Student: The target is the bacterial head-to-tail stopper.

Target sequence: MTALPRALASIFANPIMARDATLFPGGAGTGTPLRVIARLPDDVTTFAGARVLSDTLVVDMLVSSAPNLAPGDRIDMDGSSYTVQGEPVRDTERLIWTAELVPA

Starting binder: NPPPSIATFRRQAAQFEDEEARRDAEEAVDAFEDFLRDAGFTEDDFTPDELQRLFDLMISSGRYREAMARRRAQ

Here is the predicted structure of the unmutated complex.
């Protein structure tokens, strides 16, 4: 077995690479701790001179931390609340969720 | 095309024309090496594709978090 799952867990635990969040399945309950990596915005030619019209944010997280991640789940981070928009995407090895978040 | 490796990442970083971009890229390679060492891994623990995936994941977030931290500075 490769070391990849352990290395990914280390990345998400690393305070320089990831940040704390709280997951609320279905938008309710007390929430569970979650570590996320917020991706840099995709490059667009006008990105630096204009704001992206969408308030969406793309985040990665371990599948093991949110095995049932689904549209409508809430994620709180950095003092703001977000909702998972659309179906989260799993990587080919089923280790990482990638999700689009919109402000709640 | 040489396979992904720390040496390849460092060579690619050194080729940036813009000095600030080059420094950022070299710092990212340094941070990746530090991450592997601190977490108890070596480059040989991974296939080249796995190494590339780990590096890409790290750099996708490191600059974002550093920019946010700088905006929050003192």
């Amino acid at each position: 077995m490769t070391a990849l799952p352990r290395a990914l867990a280390s990345i998400f635990a690393n305070p320089i690479m990831a940040r704390d969040a709280t997951l609320f399945p279905g938008g309710a309950g007390t929430g569970t701790p979650l570590r996320v990596i917020a991706r840099l915005p995709d490059d667009v030619t006008t990105f630096a001179g204009a704001r992206v019209l969408s308030d969406t944010l793309v985040v990665d997280m371990l599948v093991s931390s949110a095995p049932n991640l689904a549209p409508g789940d809430r994620i709180d981070m950095d003092g703001s609340s977000y909702t998972v928009q659309g179906e989260p995407v799993r990587d080919t090895e089923r280790l990482i969720w990638t999700a689009e978040l919109v402000p709640a | 095309n040489p396979p992904p490796s720390i040496a390849t990442f460092r060579r690619q970083a050194a080729q940036f024309e813009d000095e600030e971009a080059r420094r950022d890229a070299e710092e990212a390679v340094d941070a990746f090496e530090d991450f592997l060492r601190d977490a108890g891994f070596t480059e040989d623990d991974f296939t080249p594709d796995e190494l590339q995936r780990l590096f890409d994941l790290m750099i996708s977030s490191g600059r974002y978090r550093e920019a946010m931290a700088r905006r929050r500075a003192q």

All structures and binding outcomes here are computed predictions, not measurements.

What happens with F41I, E50S and R63L in the binder?

Tutor: Predicted affinity decreases. The binder's loop residue F41 originally rests against target A3, R6 and A7, while its E50 hydrogen-bonds to target T2 and touches L4. Binder R63 has no stable partner. Smaller side chains may weaken the contacts at 41 and 50, but the variant cannot be placed reliably, and no single substitution can be blamed.

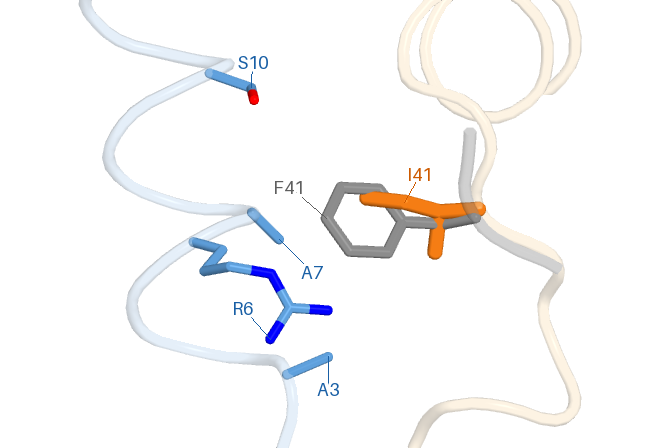
F41I laid onto the earlier pose near target A3, R6, A7 and S10, with the old side chain gray, the new one orange and target residues blue. Here and below, any dashes link polar atoms that lie close in one sampled model; the text follows the consensus of the predictions, so the two can differ.

Student: What about F46I, R63D and M68A on the starting design?

Tutor: They are expected to hurt badly. The binder's loop residue F46 covers target A3 and A7, whereas its R63 and M68, in helix 3, make no lasting contact. Losing the ring is a plausible cause, though the new binding geometry is uncertain.

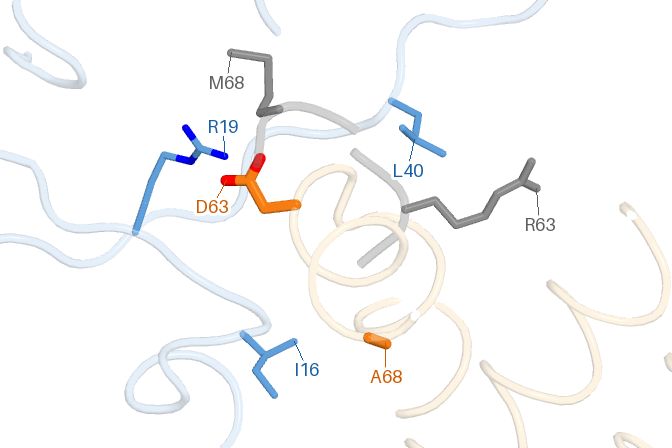
R63D and M68A laid onto the earlier pose near target I16, R19 and L40.

Student: And L54F, L57F and M58V, all in helix 3?

Tutor: That combination is predicted to destabilize the complex. The original side chains meet a largely hydrophobic patch that includes target L4, I11, F12 and M17. The replacements are also nonpolar, so shape may be the problem, but there is no dependable model of their contacts.

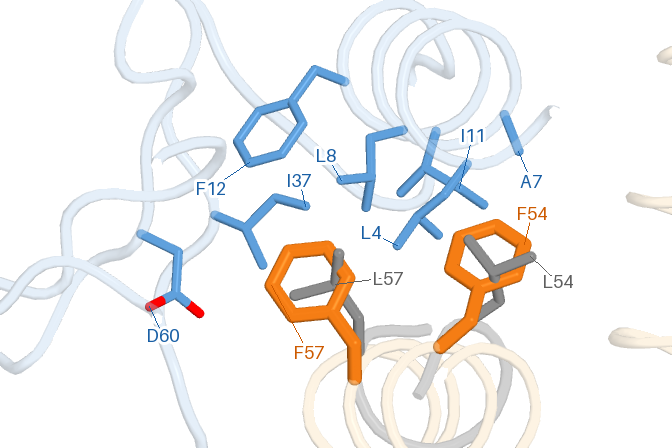
L54F and L57F with target L4, L8, I11, F12 and I37.

Student: How does F41Y do alone?

Tutor: Predicted affinity falls. Tyrosine adds only a hydroxyl to the ring beside target A3, R6 and A7. A polar tip may suit those alanines poorly, although where this variant sits is unclear.

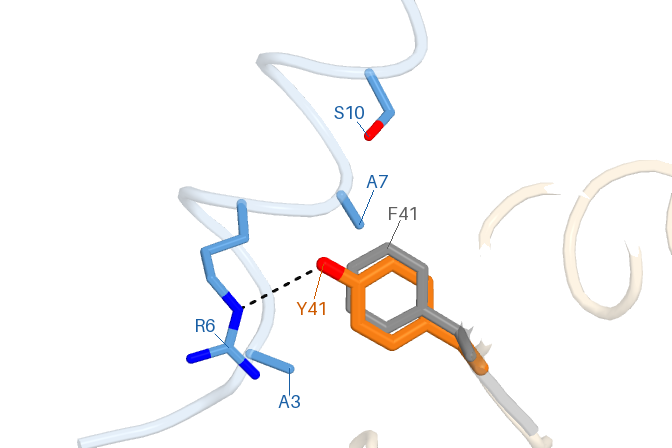
F41Y with target A3, R6, A7 and S10.

Student: What does R65L do?

Tutor: It is expected to help, and this becomes the best design so far. Neither side chain at this helix 3 position steadily touches the target, so the effect may be indirect. Elsewhere, binder F46 gains target L4 and binder Y64 gains target M17, while binder E50 stops resting against target T2.

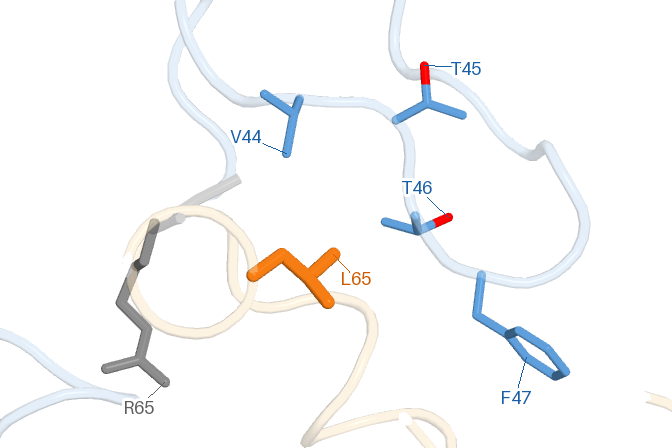
R65L near target V44, T45, T46 and F47, with the old binder laid onto the new pose.

Student: Keeping L65, what if we add I59H and Y64I?

Tutor: Predicted affinity drops sharply. In helix 3, I59 lies against target F47, and the Y64 ring covers target I16 and M17. The more polar histidine has no steady partner, the isoleucine only grazes M17, and binder F35 loses M17 too. Reduced hydrophobic burial probably explains the result.

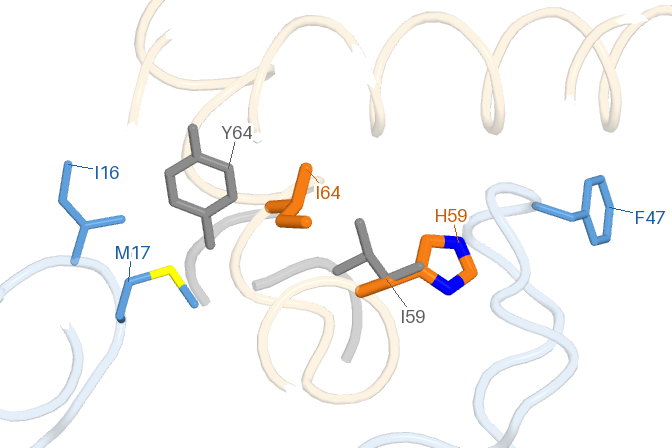
I59H and Y64I with target I16, M17 and F47.

Student: What about L57F by itself?

Tutor: It is expected to hurt. Binder L57 meets target I11 and D60 in the best design so far, and phenylalanine also reaches target L8, F12 and I37. However, binder F35 loses target M17. The larger ring may disturb neighboring packing even as it touches more of the target.

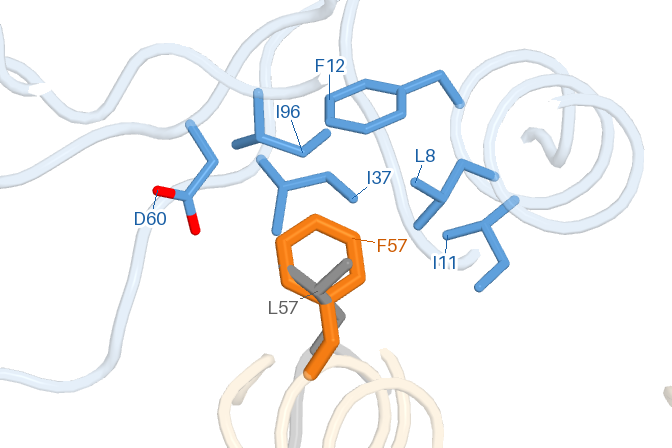
L57F with target L8, I11, F12, I37 and D60.

Student: Suppose F41Y, L57F and S61F come together?

Tutor: They are predicted to destabilize the complex greatly. Binder S61, in helix 3, hydrogen-bonds to the backbone of target M17, which a phenylalanine side chain cannot do. That may compound the other substitutions, each unfavorable alone, but no reliable bound structure emerges to confirm it.

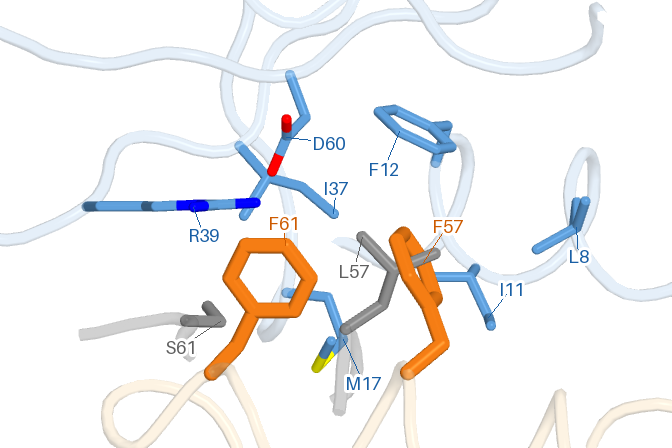
L57F and S61F with target I11, F12, M17, I37 and R39.

Student: How do F35Y and L65F fare?

Tutor: Predicted affinity decreases. Binder F35, in helix 2, sits against target S10, I11 and M17. Tyrosine keeps these and adds a hydrogen bond to the backbone of target A7. Position 65 still lacks a steady partner, and binder Y64 loses target M17. That loss may outweigh the new bond, and either substitution could be responsible.

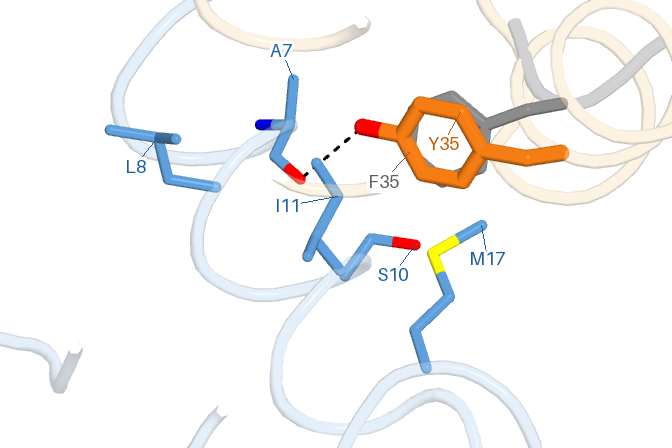
F35Y with target A7, S10, I11 and M17.

Student: And L65Q?

Tutor: This is expected to hurt, so L65 stays. Glutamine reaches target L40, and binder G62 gains a backbone hydrogen bond with target A38. Yet binder Y64 again loses target M17, a hydrophobic contact that may be worth more here than those gains.

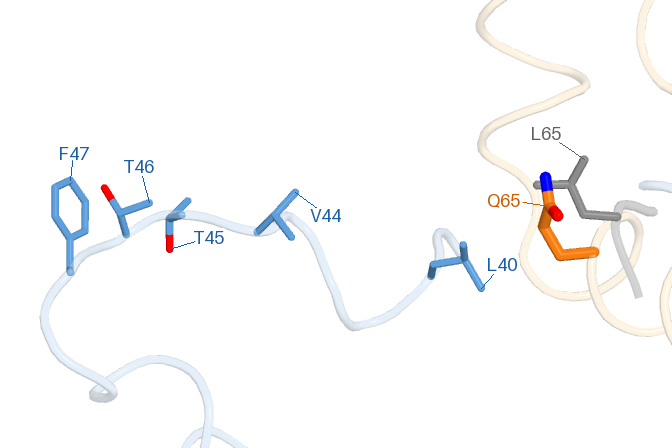
L65Q with target L40, V44 and F47.

Student: What comes of F35N?

Tutor: Predicted affinity decreases steeply. A small polar amide replaces the ring that covers target S10, I11 and M17. The variant has no trustworthy placement, but asparagine probably cannot supply the nonpolar surface this patch favors.

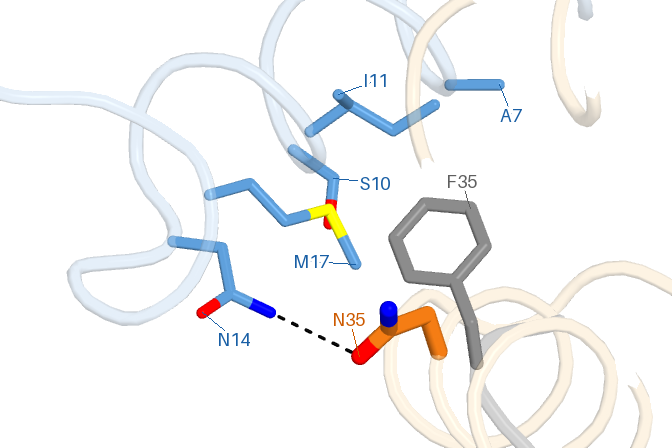
F35N with target S10, I11, N14 and M17.

Student: What about R53K, R63K and Y64F in helix 3?

Tutor: Together they are predicted to stabilize the complex, and all three carry forward. Binder R53 forms a salt bridge with target D91, while lysine pairs with both D91 and E93. Binder R63 sits near the like charge of target R19; lysine instead hydrogen-bonds to the backbone of target P15 and A18 and leans on I16. At 64, packing against target I16 and M17 gives way to a backbone hydrogen bond with I16, and binder G62 gains one with target A38. Better charge placement may contribute, though no substitution is isolated.

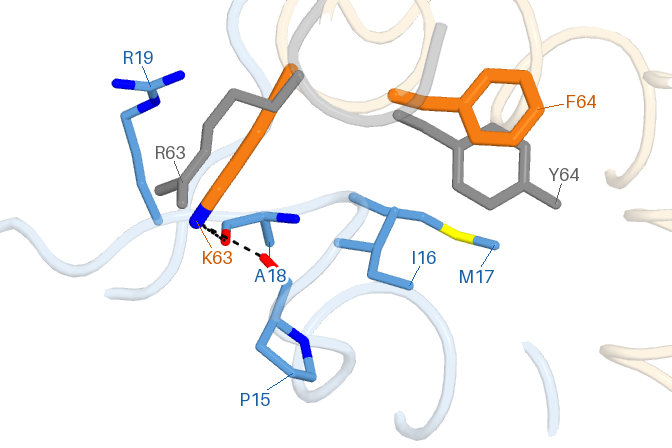
R63K and Y64F with target P15, I16, M17, A18 and R19.

Student: From there, what does S60E do?

Tutor: It lowers predicted affinity. Binder S60, in helix 3, only brushes target I37, A38, R39 and D60. Glutamate lies against target R39 but approaches the negative charge of target D42. Binder F64 gains target A38 and R39, while the hydrogen bonds to target A38 and P15 disappear. Repulsion and those losses may both matter.

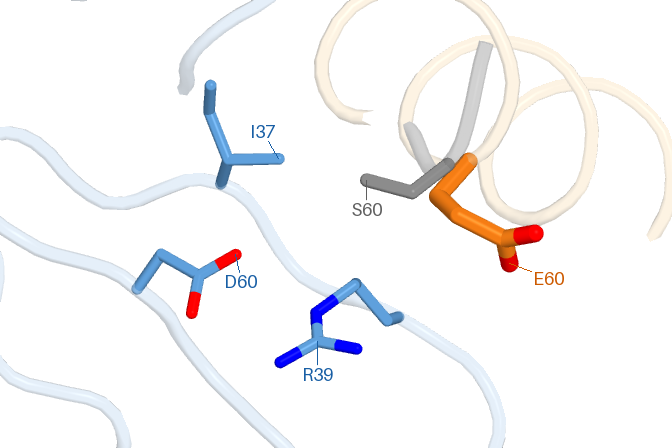
S60E with target I37, R39 and D60.

Student: And L54F alone?

Tutor: It is expected to hurt severely. Binder L54 nestles among L4, A7, L8 and I11 on the target's helix. A rigid ring may be too bulky there, though the variant's position is too uncertain to show a clash.

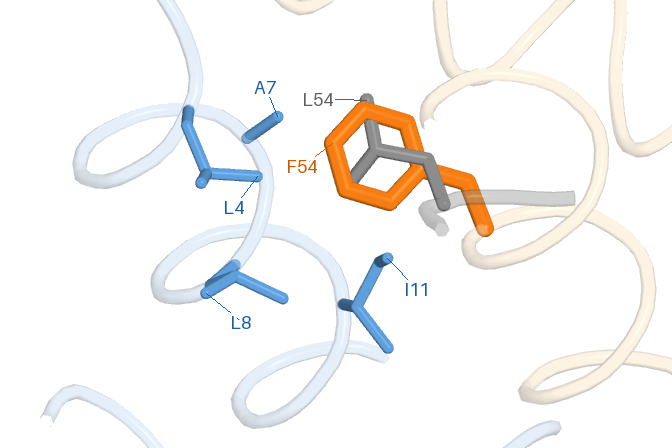
L54F with target L4, A7, L8 and I11.

Student: What happens with E50W, S60E and K63V?

Tutor: The complex is predicted to be much less stable. In helix 3, E50 touches only target L4, while tryptophan also spreads over target L8, D91, E93, L95 and I96. Binder E60 forms a salt bridge with target R39 but nears the acidic target D60, and valine gives up the hydrogen bonds of binder K63. The binder shifts, its K53 loses its salt bridges, and its L57 leaves target I11. The new contacts seem to displace more useful ones.

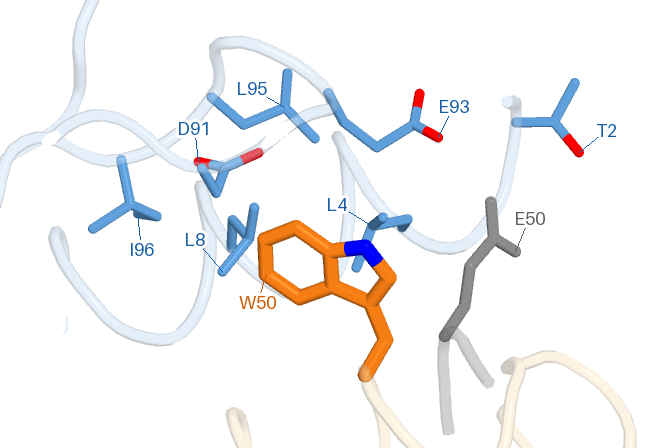
E50W with target L4, L8, D91, E93 and I96.

Student: How about A39F, in helix 2?

Tutor: Predicted affinity falls a long way. Alanine just skims target S10, and phenylalanine presses against it. Binder K63 loses its hydrogen bond to target A18 and comes against target R19. Crowding is possible, but these modest changes don't explain so large a drop.

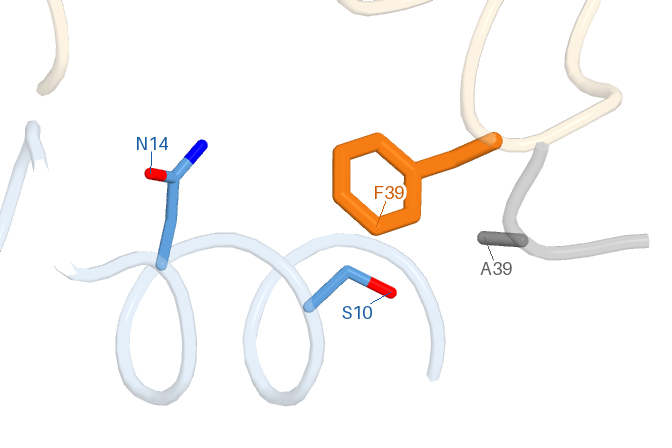
A39F with target S10 and N14.

Student: What do L54M and G62L do?

Tutor: Predicted affinity increases greatly, and both are kept. Methionine retains target L4 and I11 but releases A7 and L8. Leucine at 62, also in helix 3, trades glycine's backbone hydrogen bond with target A38 for contact with target M17. The binder shifts, bringing its helix 2 residues D24 and E27 onto target I16 and its A28 onto target M17. Meanwhile, binder F35 loses target I11 and M17, and binder F41 loses target A7. Enclosing the target's hydrophobic loop may drive the gain, but the credit belongs to the pair.

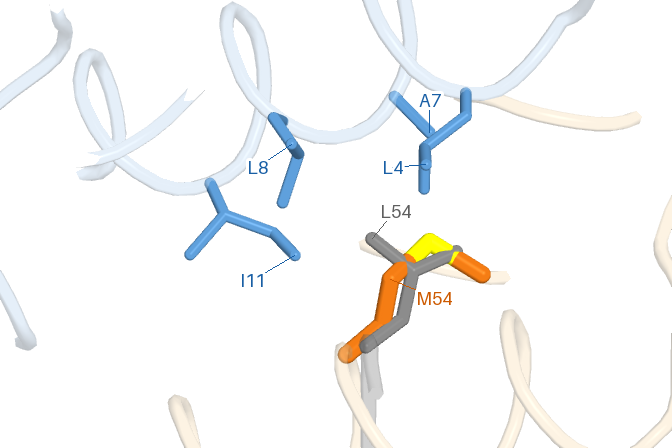
L54M with target L4, A7, L8 and I11.

Student: Which design is best overall?

Tutor: That one, which carries R53K, L54M, G62L, R63K, Y64F and R65L. Its interface is modelled with confidence, and its predicted affinity is far above that of the starting design.

Final sequence: NPPPSIATFRRQAAQFEDEEARRDAEEAVDAFEDFLRDAGFTEDDFTPDELQKMFDLMISSLKFLEAMARRRAQ

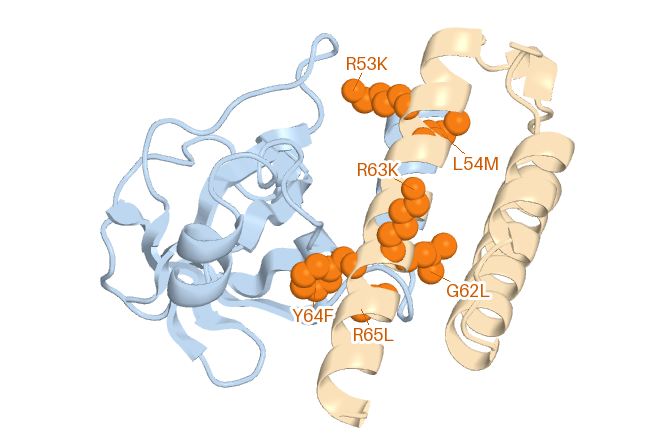
The final complex, with the target pale blue, the binder pale orange and side chains that differ from the start as orange spheres.

Student: So what does this target want from a binder?

Tutor: The predictions favor hydrophobic cover along the target's helix from A3 to F12. The binder supplies it with phenylalanines at 35, 41 and 46, methionines at 54 and 58, and leucine at 57. They also favor surrounding target I16 and M17, here with binder A28, L62 and L65, flanked by its D24 and E27, while serine at 61 hydrogen-bonds to the target backbone. In the best design, lysine at 53 pairs with target D91 and E93, and phenylalanine at 64 covers target A38, R39, L40 and L57.

The predictions argue against aromatic bulk at binder positions 39, 54 and 57, asparagine at 35, tyrosine at 41, and glutamate at 60, near the target's acidic residues. Added contacts often come at the expense of existing ones, so judge each substitution by what happens across the whole interface.